The target is a polymerase nucleotidyl transferase domain-containing protein from Alphaproteobacteria.

Target sequence: MNRAEALKKLRTFAGALRARGATSLYLFGSTAKDKAGANSDLDLFIDYDPRGKFNAFDLVASKRLLEEGLGVGVDLTTRKGLHPLIRKRVEAEAKRVF

Starting minibinder sequence: SNYTPKELQKIYIKLQEMIEEVAKIMGKKITYEEIVEIALIVVEKIVEEGLSTEEAVEFLASILGKKWGNYKEIKELLEKLAAQ

Folding the sequences together gives this model.
Amino acid sequence: MNRAEALKKLRTFAGALRARGATSLYLFGSTAKDKAGANSDLDLFIDYDPRGKFNAFDLVASKRLLEEGLGVGVDLTTRKGLHPLIRKRVEAEAKRVF
Amino acid sequence: SNYTPKELQKIYIKLQEMIEEVAKIMGKKITYEEIVEIALIVVEKIVEEGLSTEEAVEFLASILGKKWGNYKEIKELLEKLAAQ
């Protein structure tokens, strides 16, 4: 899946993801660089309101929702779930979905 | 580091999943922020000291055992999860 296609499809999930507590969604990794193979997983991270009800179950449920809707593997995490050694690089290359 | 960025991220995510699963099995409450904090401590230890899988499991079990008790049960659960 190329970057433009991924961004377009991911935007259709904005309502469902916000309902689970996401405030933003970002695409990174090979798809964000437009270097993904046909069966590459999508690398994503979300922001969320820490005062809200977002928890680890919501992260897992959001991952499954995206995988089912997109038909490809999804690696979904948060900024804190990105290792500090890669976080700045990932944040700099990420493409905002919403 | 001895690990690529992809390897570091996979280890970090695996540790987060293991902590969450042990908490679930043992009926212990833990926040997402606590899971991430503990997982990062373990990842940093692995990198700095070159820990084997067994050593990393023992270190994580020591952290969780101080938090919840039941070190031997926690260690056994972590060993099973690490083998997956």

All structures and binding effects described here are inferred by computation, not observed in experiments.

## Design 1: Pro5

The first design has tryptophan in place of Pro5, a residue in binder helix 1 that grazes target Ile86. Predicted recognition of the target is far poorer than in the parent sequence, here the starting minibinder. No reliable binding arrangement emerges, so a poor fit of the bulky indole is only a conjecture.

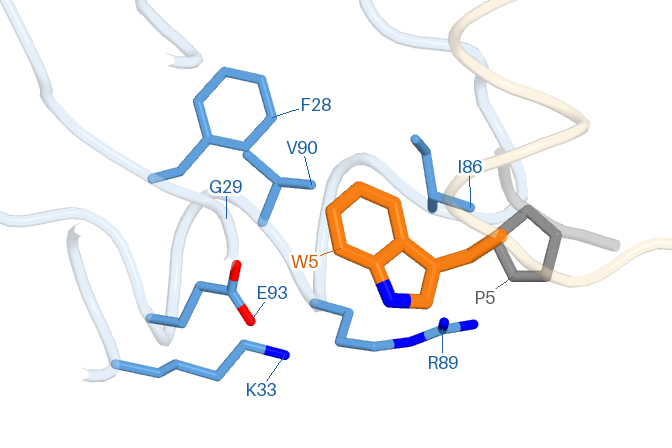
Tryptophan (orange) in place of Pro5 (gray), with target residues in blue, including Ile86 and Arg89. Only one of the repeated predictions is pictured each time, with dashes for its possible hydrogen bonds; the discussion ignores those that don't recur across predictions.

## Design 2: Gln16

Leucine stands in place of Gln16, which makes slight contact with target Gly81 from helix 1. The variant is predicted to be a much worse binder than the parent sequence. Its position on the target is uncertain; the polar amide may matter, but its sparse contact does not explain the loss.

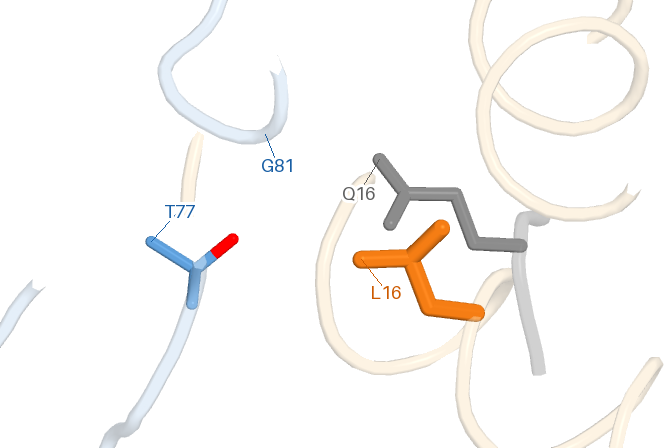
Leucine in place of Gln16, with target Thr77 and Gly81.

## Design 3: Tyr12

This design has asparagine in place of Tyr12, a helix 1 residue that lies against target Lys80 through His83 and hydrogen-bonds to the Lys80 backbone. Against the parent sequence, it loses on predicted affinity. The complex cannot be modelled reliably, but asparagine is probably too short to cover that loop.

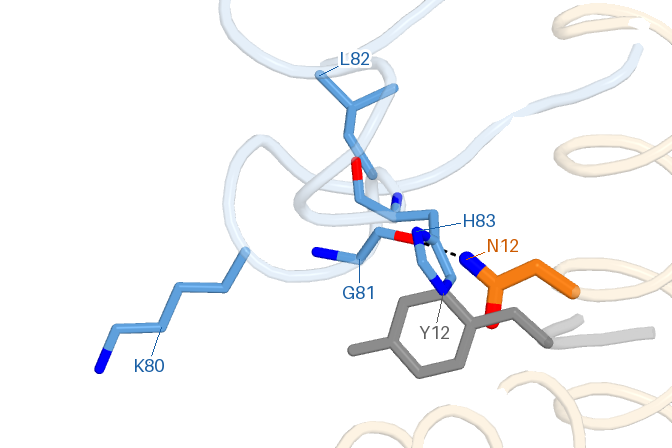
Asparagine in place of Tyr12, with target Lys80 through His83.

## Design 4: Tyr32

In helix 2, leucine stands in place of Tyr32, which touches target Tyr48, Ala56, Leu59 and Thr78 and hydrogen-bonds to the last. Predicted recognition is greatly improved, and this design becomes the parent sequence.

Leu32 gives up target Thr78, keeps the other three partners and adds Phe54 and Asn55. Binder Lys10 gains a salt bridge to target Asp75, and binder Ile13 meets target Asp75 and Thr77. Binder Tyr12 stops packing against target Lys80, and binder Glu33 loses its hydrogen bond to target Tyr48. A smaller aliphatic side chain may suit this largely hydrophobic patch and let helix 1 settle.

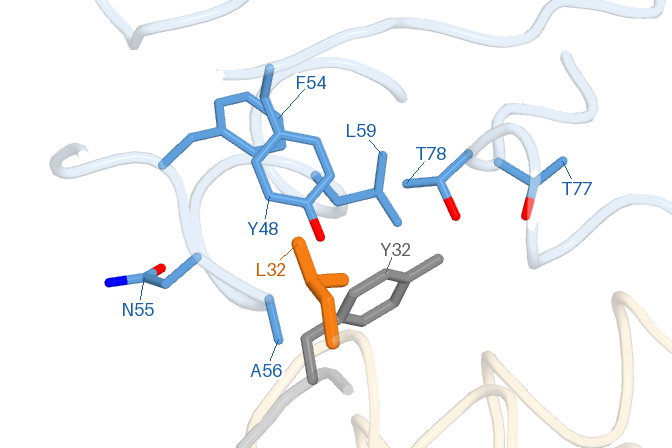
Leucine in place of Tyr32, with target Tyr48, Phe54, Asn55, Ala56, Leu59 and Thr78.

## Design 5: Tyr12

The next mutation puts leucine in place of Tyr12, which hydrogen-bonds to the target's Lys80 backbone and covers Gly81 through His83. The variant is expected to be a far worse binder than the parent sequence. No dependable complex is obtained; the missing ring and hydroxyl are plausible causes.

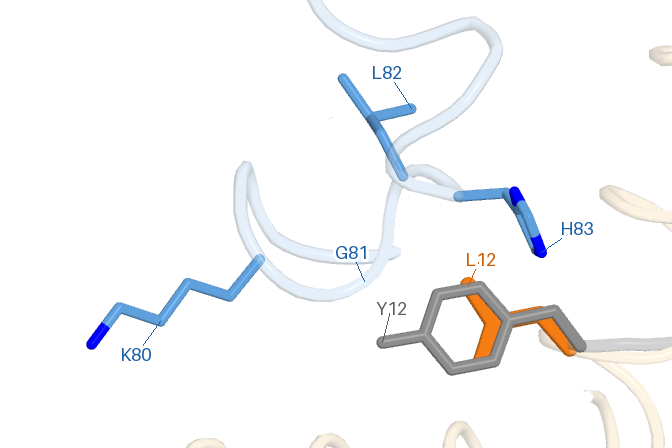
Leucine in place of Tyr12, superimposed on the parent's pose, with target Lys80 through His83.

## Design 6: Glu44

Aspartate stands in place of Glu44, a helix 2 residue without a consistent target partner. The variant wins on predicted affinity and becomes the parent sequence. Asp44 hydrogen-bonds to target His83, which binder Leu40 now also touches. Since the charge is unchanged, the shorter, less flexible side chain probably positions the carboxylate better.

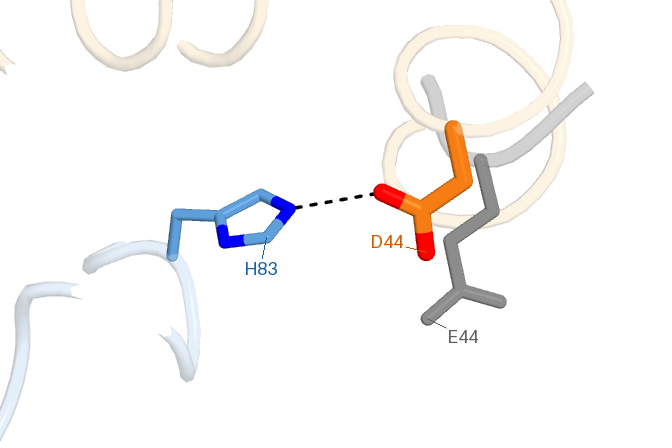
Aspartate in place of Glu44, with target His83.

## Design 7: Glu20

Helix 1 receives phenylalanine in place of Glu20, which rests against target Val60. Modelled recognition improves over the parent sequence, and the mutation is carried forward. Phe20 contacts target Ala56, Phe57 and Val60. Covering this nonpolar surface with a ring apparently outweighs the loss of packing by binder Ile13 and Glu17 against target Asp75 and Lys63, respectively.

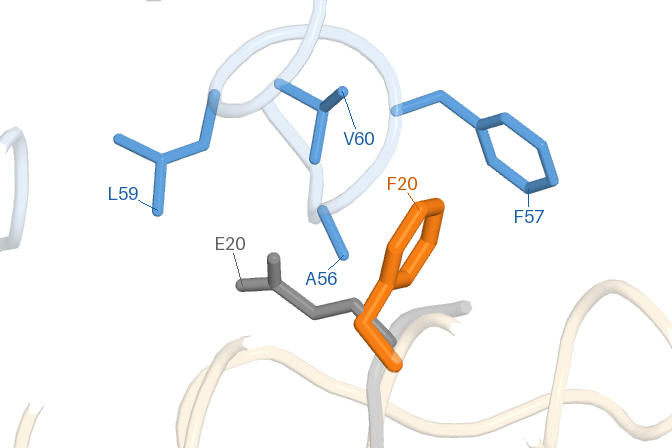
Phenylalanine in place of Glu20, with target Ala56, Phe57, Leu59 and Val60.

## Design 8: Tyr12

Leucine in place of Tyr12 recurs in the updated parent sequence, where tyrosine retains its hydrogen bond and packing along target Lys80 through His83. The variant is predicted to be a worse binder. Leu12 reaches only target His83, and binder Leu8 leaves target His83 and Leu85. Despite added contacts from binder Pro5 and Ile13, leucine seems unable to replace tyrosine's hold on the loop.

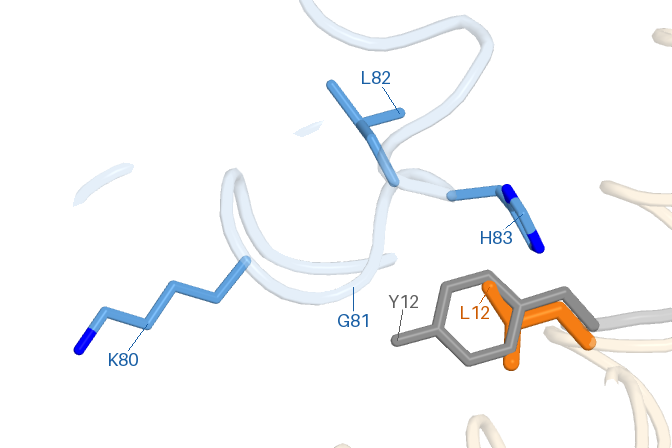
Leucine in place of Tyr12, with target Lys80 through His83.

## Design 9: Ile13

Valine stands in place of Ile13, which touches target Thr77 from helix 1. The variant roughly ties on predicted affinity, and the parent sequence is retained. Val13 keeps that contact, suggesting that the extra carbon is dispensable. A salt bridge forms between binder Lys10 and target Asp43, while one between binder Glu17 and target Lys63 disappears.

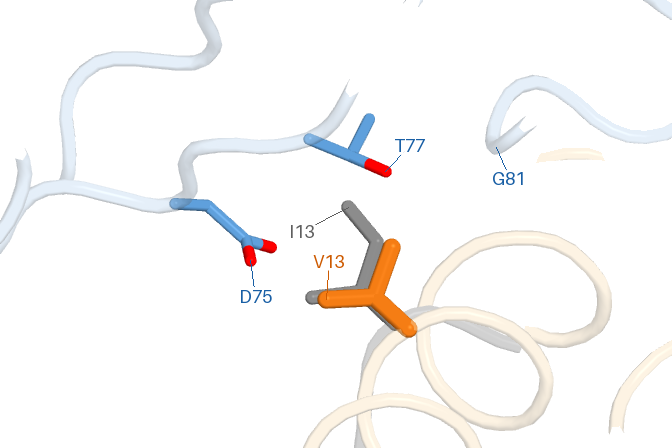
Valine in place of Ile13, with target Asp75, Thr77 and Gly81.

## Design 10: Leu32

This design has phenylalanine in place of Leu32, which sits among target Tyr48, Phe54, Asn55, Ala56 and Leu59. Predicted recognition is poorer than in the parent sequence. Phe32 keeps those partners and adds target Thr78, so lost contacts are not the explanation. Tyrosine also trails leucine here, suggesting that aromatic rings fit this patch less comfortably.

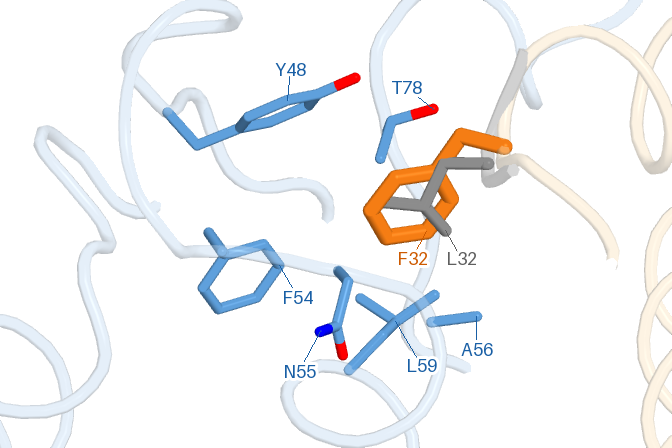
Phenylalanine in place of Leu32, with target Tyr48, Phe54, Leu59 and Thr78.

## Design 11: Asp44

Alanine stands in place of Asp44, a hydrogen-bond partner of target His83. The variant is modelled as a worse binder than the parent sequence. Ala44 has no lasting target contact, and binder Leu40 also loses target His83, supporting the inference that aspartate helps secure this histidine.

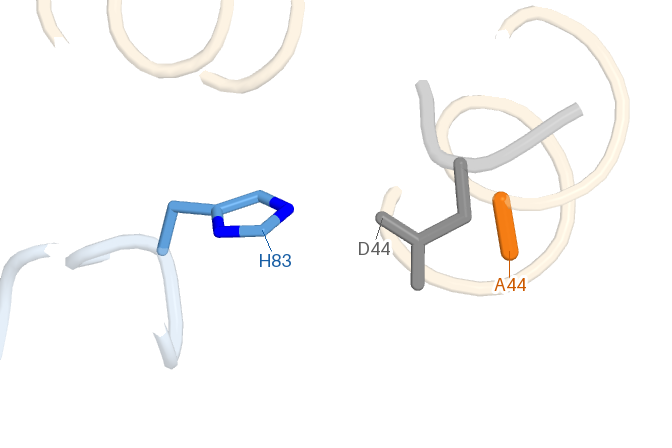
Alanine in place of Asp44, with target His83.

## Design 12: Phe20

Here tyrosine is in place of Phe20, which covers target Ala56, Phe57 and Val60. Computed affinity is about level with that of the parent sequence, which is kept. Tyr20 preserves those contacts, although binder Lys24 loses target Phe57. The ring appears to do the work, with little contribution from the hydroxyl.

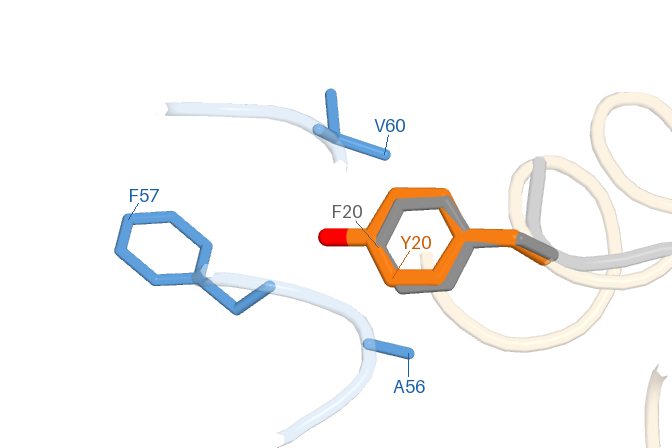
Tyrosine in place of Phe20, with target Ala56, Phe57 and Val60.

## Design 13: Gln16

Serine stands in place of Gln16, which now hydrogen-bonds to target Thr77 and the Gly81 backbone. Predicted recognition is far poorer than in the parent sequence. Ser16 makes no consistent target contact, and several other contacts rearrange. Serine is polar but probably too short; with the leucine result, this suggests that both reach and hydrogen bonding matter.

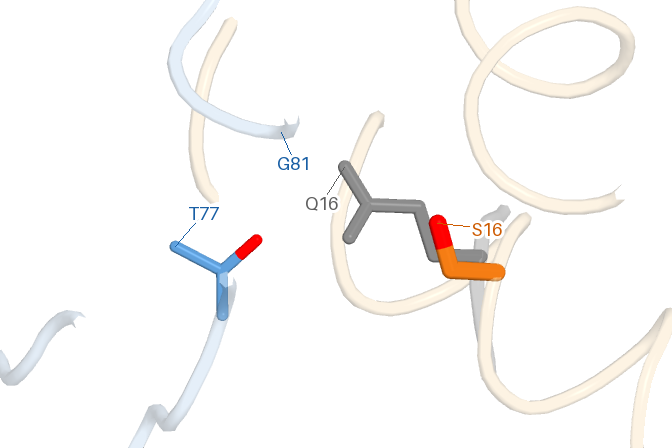
Serine in place of Gln16, with target Thr77 and Gly81.

## Design 14: Pro5

This design has leucine in place of Pro5, which brushes target Ile86 and Arg89. It is predicted to be about as good a binder as the parent sequence and is not adopted. Leu5 lies against target Leu85 and Ile86, but these contacts may be too peripheral to help.

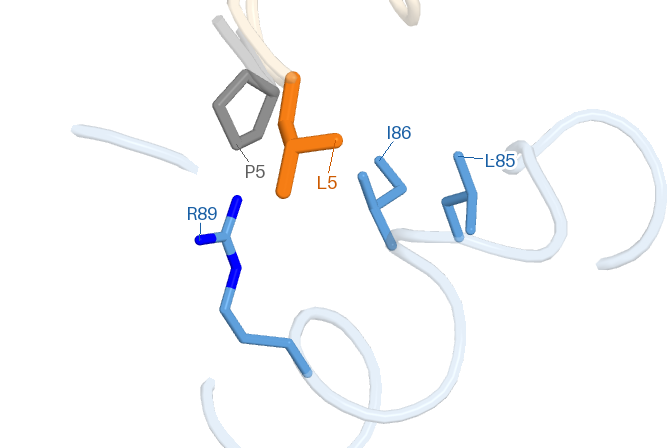
Leucine in place of Pro5, with target Leu85, Ile86 and Arg89.

## Design 15: Leu40

Helix 2 receives phenylalanine in place of Leu40, which contacts target His83 and Pro84. Against the parent sequence, the variant loses heavily on predicted affinity. Phe40 keeps both partners, but binder Asp44 loses its hydrogen bond to target His83, and binder Glu33 its salt bridge to target Lys80. The larger ring may push these polar pairs apart.

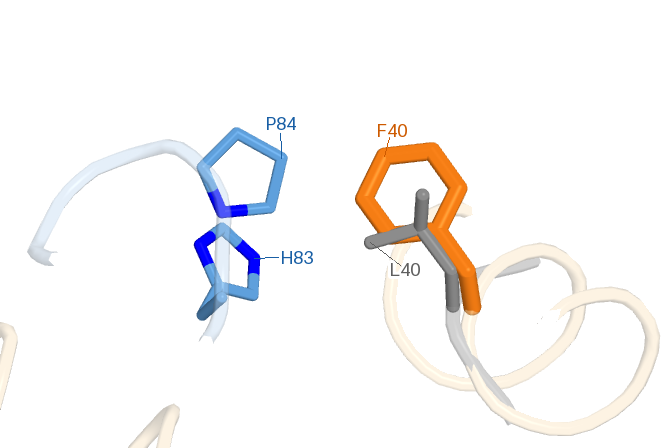
Phenylalanine in place of Leu40, with target His83 and Pro84.

## Design 16: Val36

Tyrosine stands in place of Val36, which meets target Lys80 from helix 2. Predicted recognition about equals that of the parent sequence, which stays unchanged. Tyr36 touches target Lys80 and Gly81 and hydrogen-bonds to Thr78. These gains may be offset as binder Lys24 and Leu32 lose target Phe57 and Leu59, respectively.

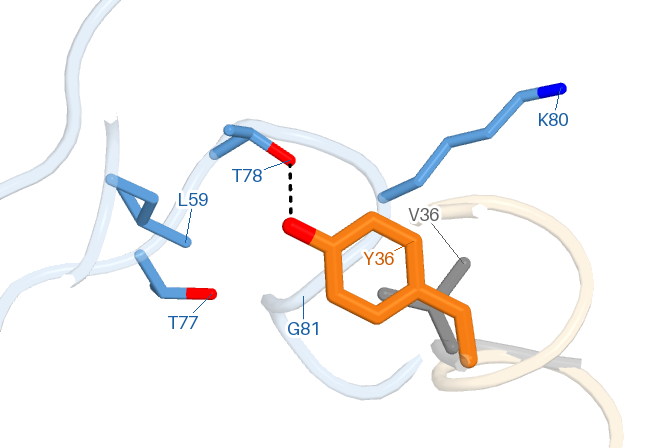
Tyrosine in place of Val36, with target Thr78, Lys80 and Gly81.

## Design 17: Gln9

In helix 1, alanine stands in place of Gln9, which hydrogen-bonds to the target backbone at Gly81 and His83 and contacts Leu82 and Ile86. The variant is expected to be a much worse binder than the parent sequence. Ala9 only grazes target Ile86, and binder Leu8 loses target His83 and Leu85. The amide probably anchors the helix to this loop, as a methyl group cannot.

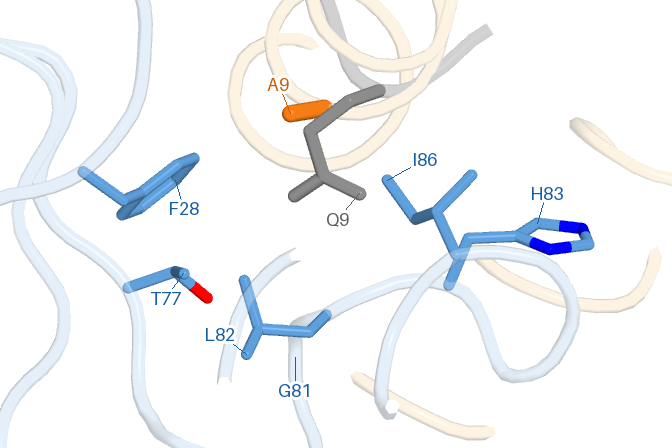
Alanine in place of Gln9, with target Gly81, Leu82, His83 and Ile86.

## Design 18: Val36

This design has isoleucine in place of Val36, which leans on target Lys80. It approximately ties on predicted affinity, leaving the parent sequence in place. Ile36 adds target Gly81, perhaps balancing losses that include the salt bridge from binder Glu33 to target Lys80.

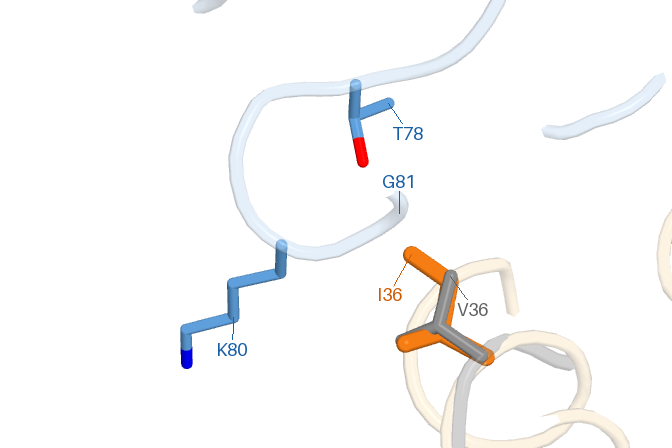
Isoleucine in place of Val36, with target Thr78, Lys80 and Gly81.

## What the predictions favor

The best design combines leucine in place of Tyr32, aspartate in place of Glu44 and phenylalanine in place of Glu20. It has a confidently modelled interface and is predicted to bind far better than the starting minibinder.

Final sequence: SNYTPKELQKIYIKLQEMIFEVAKIMGKKITLEEIVEIALIVVDKIVEEGLSTEEAVEFLASILGKKWGNYKEIKELLEKLAAQ

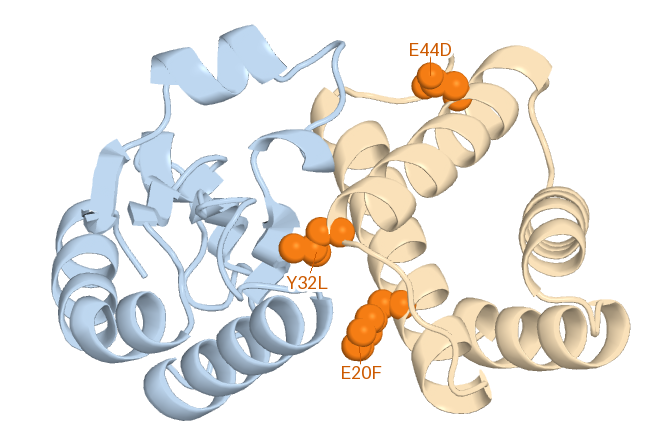
The final complex, with the target pale blue, the binder pale orange and the mutated side chains as orange spheres.

Along the target's Thr77 to Ile86 segment, the predictions favor side chains with the reach to hydrogen-bond, often to the backbone: binder Gln9, Tyr12 and Gln16. Beside target His83, they favor leucine at binder position 40 and aspartate at 44. The nonpolar surface around target Ala56 is best served by leucine at binder position 32 and phenylalanine or tyrosine at 20.

The binder tolerates leucine at position 5, valine at 13, and isoleucine or tyrosine at 36, without predicted gain. The predictions disfavor tryptophan at 5, aromatic rings at 32 or 40, and replacements that remove the hydrogen bonds at 9, 12, 16 or 44. Additional contacts alone are a poor guide, since a side chain appears to help only when its size and chemistry suit the surface it meets.